The binder covers the N-terminal strands of its target, a DUF4097 domain-containing protein from Lactobacillaceae. This surface offers backbone groups for strand pairing, among a mix of charged, polar and hydrophobic side chains.

Target sequence: MKKVRDLNNYGETHMQGLSIANLEALGSEGSLKLDNMNIDTTNIEMRDGDDISLENTNLLSGLVTVEDSDLSVRNGALCNVEIQQDNGDIRMHNVALDSGKVDVSDGDVNIAESTVTNGYSLTTSDGDNLLTNVKAGGFDVTSSDGDNHVFGKTNEGSRIHSGTAQNVVVVKNSGGDNTVR

The starting design is a 92-residue minibinder: MSNKKIKEIIETIDLPENKGKIIFTPNKDKLKEGEYKLPYLEFEDDDGNISSLTIEADVDEDLYTLNATIKIYDEEDLELYITEDSIKLVKL

This is the structural model for those sequences.
């Protein structure tokens, strides 16, 4: 398929086993589930309690905007994907991350069992960041008002760098804690 | 290109497990009495031909009627399945 455009209100849209060049999915008071998908360019905008679930799914570029709901990513790949979250949590498990960023205003981020190539950026204002068993070259972790706990090193309201200066996961938090283990 | 108005008519159909699918399931708990526009789906093939699906619900107490308006440009590439609880579009 060259393009799919989904406008979803008051329901769940579940897409399975498709290859799409351009996906536009806009929703209010619904949910979106992508399963076994390959998408070249993605624009997702889900608001007012919509949840987004990506499973076995590869995104080659895009923007995912979530408000007042949660984002879950499992067993897939995100390349050049920007995630904007306002008031909700982000969870990733077994995800290949390449050249992307996450910006969260109010919510927690939990990334586990994942691999990073060509760096990754995570910025939060009011929430906690937890990275568990994330394979990368290094981690550069800053909190303005919270605690940092990075492979057994700790401080408060400061910065910790662990590992090399290449393929770095940059974590910046204003009000919350950062844990990398 | 054909336009069809489909009401809720099919209880169950077994679908191929290994084909691409788009499934819409209305959130009945969020629907109240009235008329609602649910999803609009638009599909463009590699030749630029457009197919679309518009779903509307008319809700009265715990009963509802789904109406679908369908424009499918090439029926050989897509199959549409309607059940009591969902609308499924399968890519062949």
């Amino acid at each position: 398929m060259k393009k799919v455009r989904d406008l979803n209100n008051y329901g769940e849209t579940h897409m399975q086993g498709l290859s799409i060049a351009n996906l536009e999915a806009l929703g209010s008071e619904g949910s979106l589930k992508l399963d076994n998908m390959n998408i070249d360019t993605t624009n997702i905008e889900m608001r007012d309690g919509d949840d987004i679930s990506l499973e076995n799914t590869n995104l080659l570029s895009g923007l995912v905007t979530v408000e007042d709901s949660d984002l879950s990513v499992r067993n897939g790949a995100l390349c050049n994907v920007e995630i904007q979250q306002d008031n909700g949590d982000i969870r990733m498990h077994n995800v290949a991350l390449d050249s992307g960023k996450v910006d969260v205003s109010d919510g927690d981020v939990n990334i586990a069992e994942s691999t990073v190539t060509n760096g990754y950026s995570l910025t939060t204002s009011d929430g906690d960041n937890l990275l568990t068993n994330v394979k990368a070259g290094g981690f550069d972790v800053t909190s303005s008002d919270g605690d940092n706990h990075v492979f057994g090193k700790t401080n408060e309201g400061s910065r910790i760098h662990s590992g090399t200066a290449q393929n770095v996961v940059v974590v910046k938090n204003s009000g919350g804690d950062n844990t990398v283990r | 290109m054909s336009n069809k108005k489909i009401k809720e008519i099919i209880e169950t159909i077994d679908l191929p497990e290994n084909k691409g699918k788009i499934i819409f399931t209305p959130n009945k708990d969020k629907l109240k009495e009235g008329e609602y526009k649910l999803p609009y789906l638009e599909f463009e093939d590699d030749d630029g031909n457009i197919s679309s699906l518009t779903i509307e619900a008319d809700v009265d107490e715990d009963l509802y009627t789904l109406n679908a308006t369908i424009k499918i440009y090439d029926e050989e590439d897509l199959e549409l399945y309607i059940t009591e609880d969902s609308i499924k579009l399968v890519k062949l």

Binder strand 2 pairs with the target backbone from E12 to Q16, and binder strand 3 does the same from K2 to L7. The stretch linking these binder strands gathers around the target's loop residue Y10. All structures and binding changes here come from a computational model that judges predicted interfaces, and none is measured. Each trial edits the best design so far, called the reference, and is compared with it.

Trial 1 makes N27→S in the binder loop after strand 2, and the edit is predicted to be tolerated. Serine keeps the backbone hydrogen bond with target Y10, which needs no particular side chain, and also rests against that residue. The added contact brings no clear gain, so the starting design remains the reference.

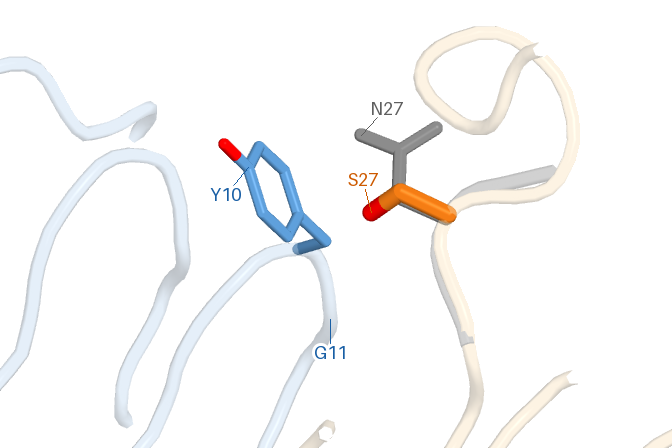
Binder N27→S beside target Y10 and G11, with the old side chain gray, the new one orange and target residues blue. Dashes in these pictures mark polar contacts in a single prediction; the discussion ignores those that don't recur across predictions.

Trial 2 tries E8→Q in binder strand 1, leaving the modelled interface about level. Neither side chain holds a contact with the target. Elsewhere, binder K30 trades a hydrogen bond to the backbone of target E29 for a salt bridge with target D50. The edit is not kept.

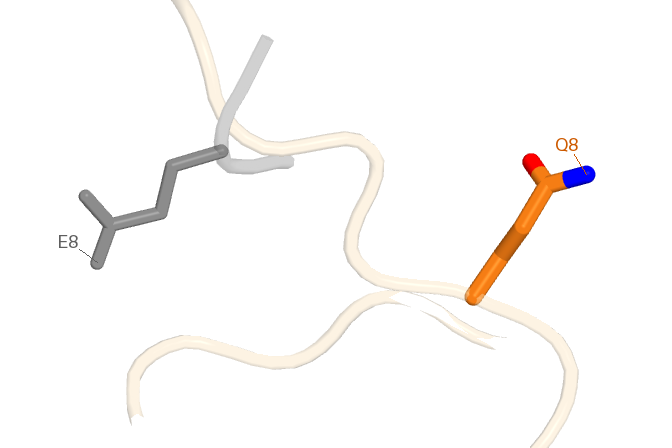
Binder E8→Q, with the old binder laid onto the new pose and no target residue near enough to draw.

In trial 3, L38→M in binder strand 3 is predicted to be tolerated. Leucine lies against target Y10, whereas the more flexible methionine only grazes target L7 and N9. Giving up this one tyrosine contact seems to cost little, but nothing is gained and L38 stays.

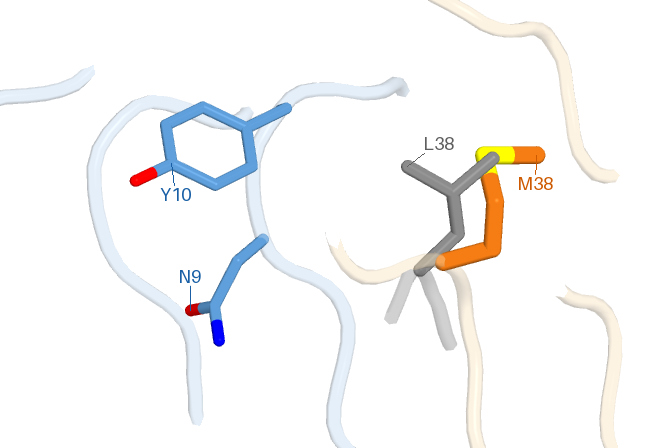
Binder L38→M with target N9 and Y10.

Trial 4 combines E11→L in binder strand 1 with L78→F in strand 6, and the modelled interface improves. Position 11 has no lasting target contact before or after, and phenylalanine loses the faint touch that L78 has with target M1. The other changes lie elsewhere: binder I13 settles against target L18, binder N18 meets target S19 and hydrogen bonds to its backbone, and binder K91 leaves target M1 and L18. The new hydrophobic side chains may alter how the binder sits, though neither can be credited alone. Both enter the reference.

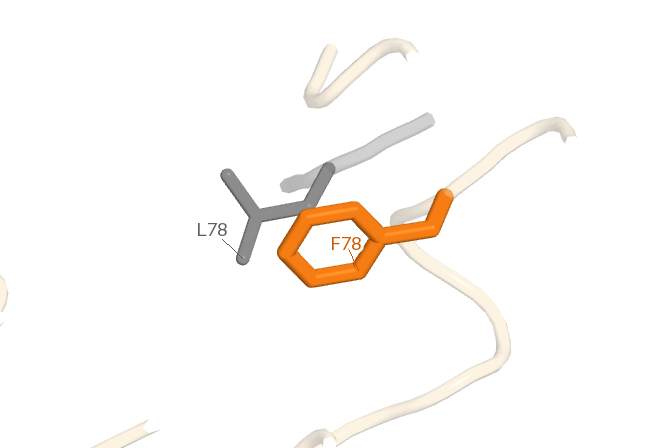
Binder L78→F, with the old binder overlaid on the new pose and no target residue within drawing range.

Trial 5 puts Y40→L into binder strand 3, with little change in the modelled interface. The backbone hydrogen bond with target L7 survives, while the packing against L7 goes. The aromatic ring appears dispensable, but the reference keeps Y40.

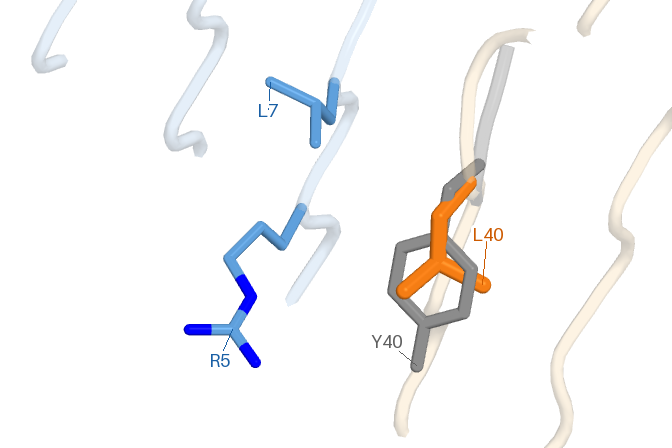
Binder Y40→L with target R5 and L7.

Trial 6 pairs I22→A in binder strand 2 with E42→K in strand 3, and the modelled interface deteriorates sharply. Isoleucine fits against the hydrophobic target residues M15 and L18, while the much smaller alanine only brushes target H14 and M15. Binder E42 has a backbone hydrogen bond and a salt bridge with target R5, and lysine holds neither. Binder Y40 also loses its backbone bond with target L7, and binder E44 its packing and salt bridge with target K2. A hydrophobic gap and repulsion from the arginine are both plausible causes, which this trial cannot separate. Both edits are dropped.

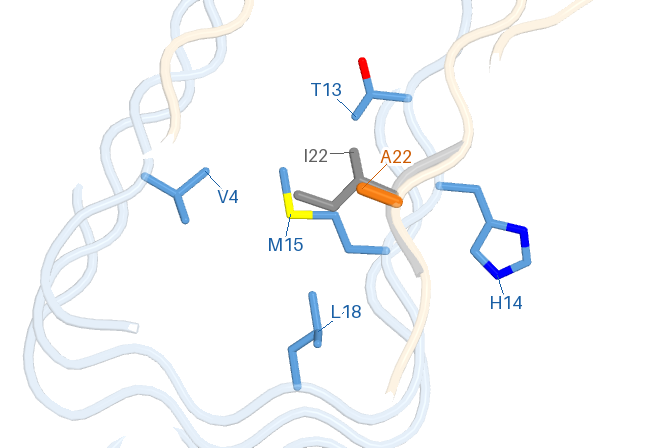
Binder I22→A among target V4, T13, H14, M15 and L18.

Trial 7, T25→K in binder strand 2, is predicted to be tolerated. Lysine makes the same backbone hydrogen bond with target E12 as threonine does. Despite the opposite charges, no salt bridge appears, and the reference is unchanged.

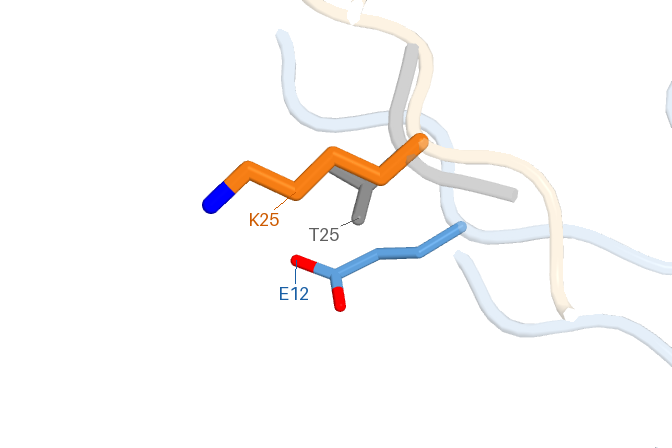
Binder T25→K beside target E12.

With K37→Q in binder strand 3, trial 8 leaves the modelled interface much as it was. Lysine only skims target N9, and glutamine has no persistent contact, so there is probably little to lose. K37 stays.

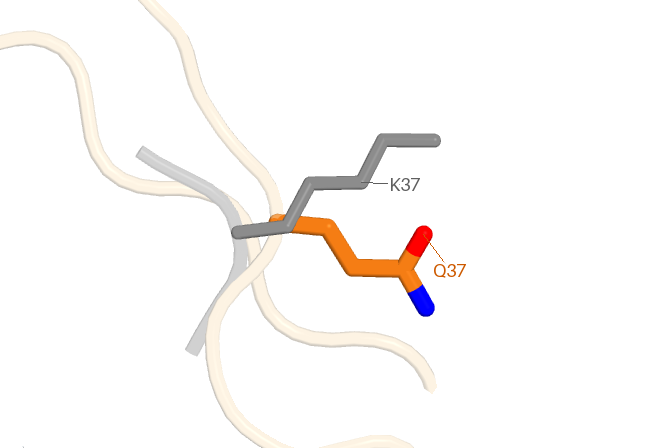
Binder K37→Q, with no target residue close enough to show.

Trial 9 joins N27→L in the binder loop with E44→N in strand 3, a combination predicted to be damaging. Leucine retains the backbone bond with target Y10 and adds packing against target Y10 and G11, although binder K30 loses its bond to the backbone of target E29. Asparagine gives up everything E44 provides: backbone pairing with target K2 and K3, plus packing and a salt bridge with K2. Release of this end of the strand is the likelier cause, but neither edit is tested alone. Neither is carried forward.

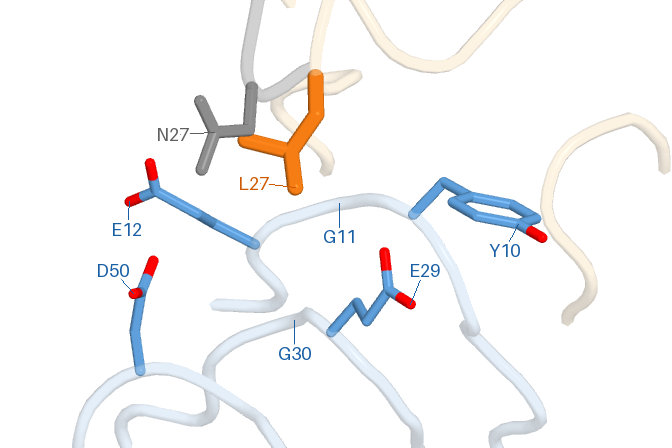
Binder N27→L with target Y10, G11, E12, E29, G30 and D50.

In trial 10, K21→E in binder strand 2 is predicted to be advantageous. The backbone bond with target Q16 persists, the lysine's packing against Q16 disappears, and binder F24 gains contact with target E12. Glutamate can accept a hydrogen bond from a glutamine side chain, but none appears in this trial, and the contacts do not clearly explain the gain. E21 joins the reference.

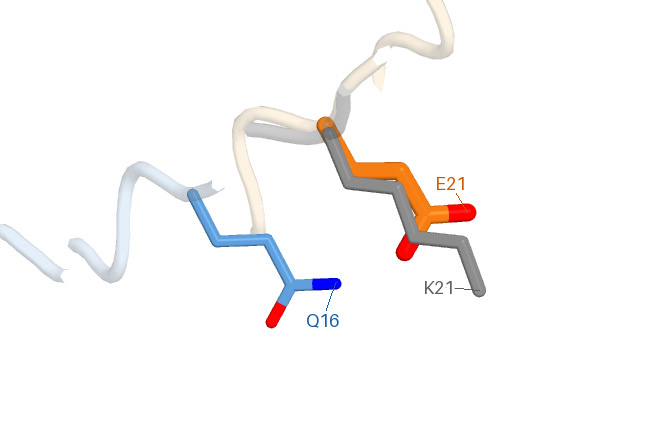
Binder K21→E beside target Q16.

Trial 11 makes P16→G in a binder loop, and the modelled interface deteriorates. Neither residue has a stable contact with the target. Binder L31 loses its packing against target Y10 and binder D46 its hydrogen bond to the backbone of target K2, while binder K30 gains contact with target Y10 and a salt bridge to target E29. Proline restricts the backbone and glycine frees it, so a looser loop may be responsible. P16 is retained.

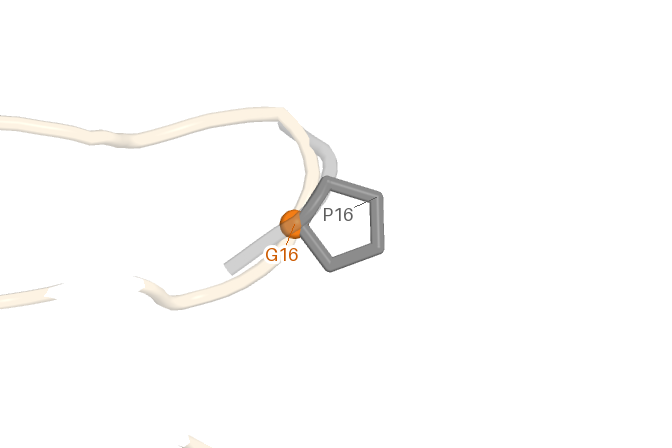
Binder P16→G, with no target residue near enough to draw.

Trial 12 tries I22→L in binder strand 2, which is predicted to be damaging. Leucine still lies against target M15 and L18, and binder N18 even gains contact with target L18, so the contacts alone do not account for the decline. Isoleucine branches closer to the backbone, a shape that generally suits strands and may fit this patch better. The reference keeps I22.

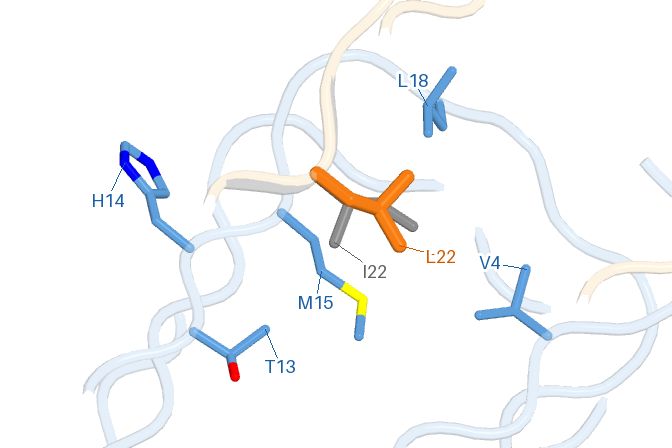
Binder I22→L among target V4, T13, H14, M15 and L18.

For trial 13, Y40→F in binder strand 3, the modelled interface holds steady. Phenylalanine preserves both the backbone bond and the packing with target L7, although binder F24 loses contact with target E12. The tyrosine hydroxyl seems to add little, and the edit is not adopted.

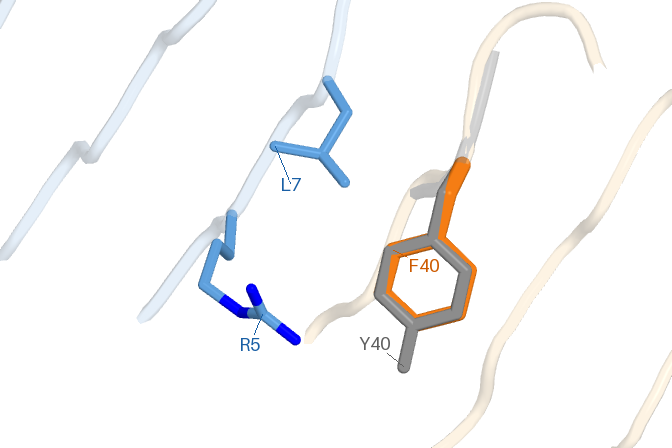
Binder Y40→F with target R5 and L7.

Trial 14 makes Y40→M at the same site and is predicted to be tolerated. Like leucine, methionine keeps the backbone bond with target L7 without the packing, and binder K30 picks up contact with target Y10. Taken together, the replacements at position 40 suggest that its backbone matters more than its ring. Y40 remains.

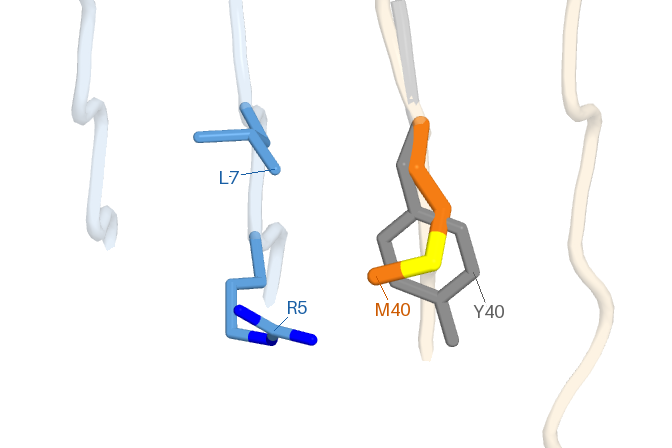
Binder Y40→M with target R5 and L7.

Trial 15 introduces P39→Q in binder strand 3, and the modelled interface improves greatly. Proline makes only glancing contact with target L7, whereas glutamine hydrogen bonds to target D6. Next door, binder L38 gains backbone pairing with target N9, and binder K37 forms a backbone hydrogen bond to the same residue. Binder I22 also reaches target V4. Proline lacks a backbone NH and fits poorly in a regular strand, so its removal plausibly lets the pairing extend, while the amide side chain suits the aspartate. Q39 enters the reference.

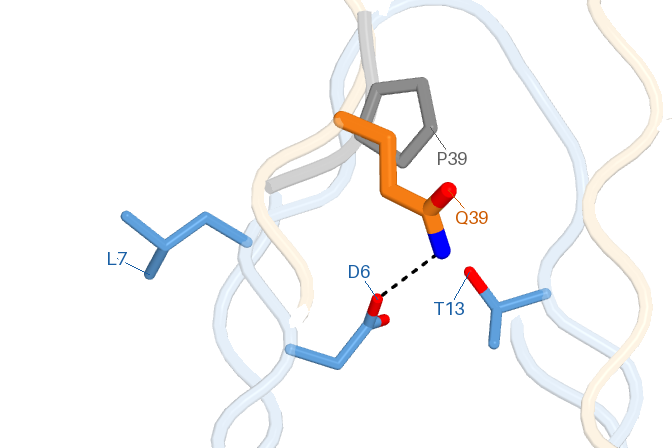
Binder P39→Q with target D6, L7 and T13.

In trial 16, Q39→H at that strand 3 position is predicted to be tolerated. Histidine also hydrogen bonds to target D6, though binder L41 loses its packing against that residue. Glutamine itself therefore seems inessential. Both residues replace proline and bond to D6, so those two effects remain unseparated. The reference keeps Q39.

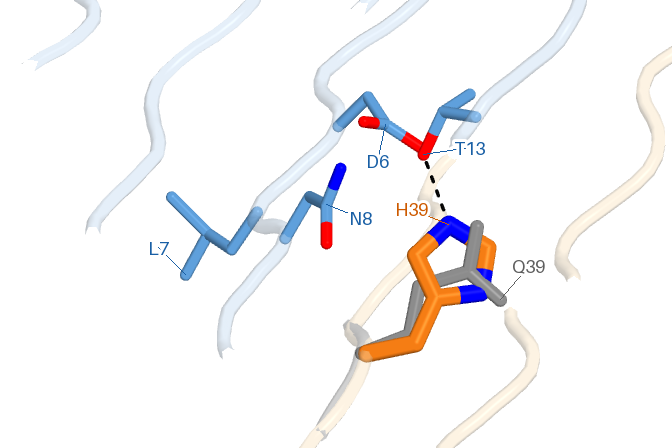
Binder Q39→H with target D6, L7, N8 and T13.

The best design overall comes from trial 15 and carries E11→L, K21→E, P39→Q and L78→F. Its interface is confidently predicted and, in the model, greatly improved over the start.

Final sequence: MSNKKIKEIILTIDLPENKGEIIFTPNKDKLKEGEYKLQYLEFEDDDGNISSLTIEADVDEDLYTLNATIKIYDEEDFELYITEDSIKLVKL

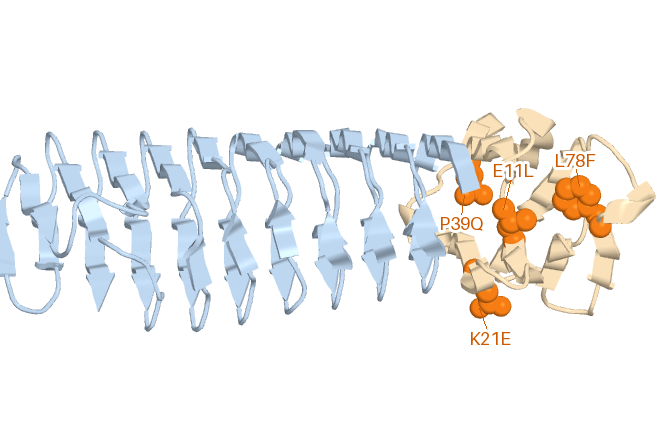
The whole final complex, with the target pale blue, the binder pale orange and the side chains that differ from the start as orange spheres.

Against this target, the predictions favor a binder that pairs backbone to backbone along two strands. Binder positions 21, 23 and 25 pair with target Q16, H14 and E12, and binder positions 38, 40, 42 and 44 with target N9, L7, R5 and K2–K3. Between them, binder N27 bonds to the backbone of target Y10, which binder K30, L31, Y36 and L38 surround.

Among the binder's side chains, the predictions favor isoleucine at 22, against target V4, M15 and L18, and a hydrogen-bonding residue such as glutamine or histidine at 39, facing target D6. Glutamate is preferred to lysine at 21, and it hydrogen bonds to target Q16 in the final model. Glutamates at 42 and 44 appear to suit target R5 and K2, although that evidence comes from paired edits. Binder L11 and F78 are favored as a pair, apparently through an indirect effect. Positions 8, 25, 37, 38 and 40 accept the replacements tried without clear gain, as does 27 with serine.

The predictions argue against proline at binder position 39, glycine in place of the loop proline at 16, and even the conservative change to leucine at 22. With less certainty about each edit's share, they also discourage shrinking position 22 to alanine, reversing the charge at 42 and removing it at 44.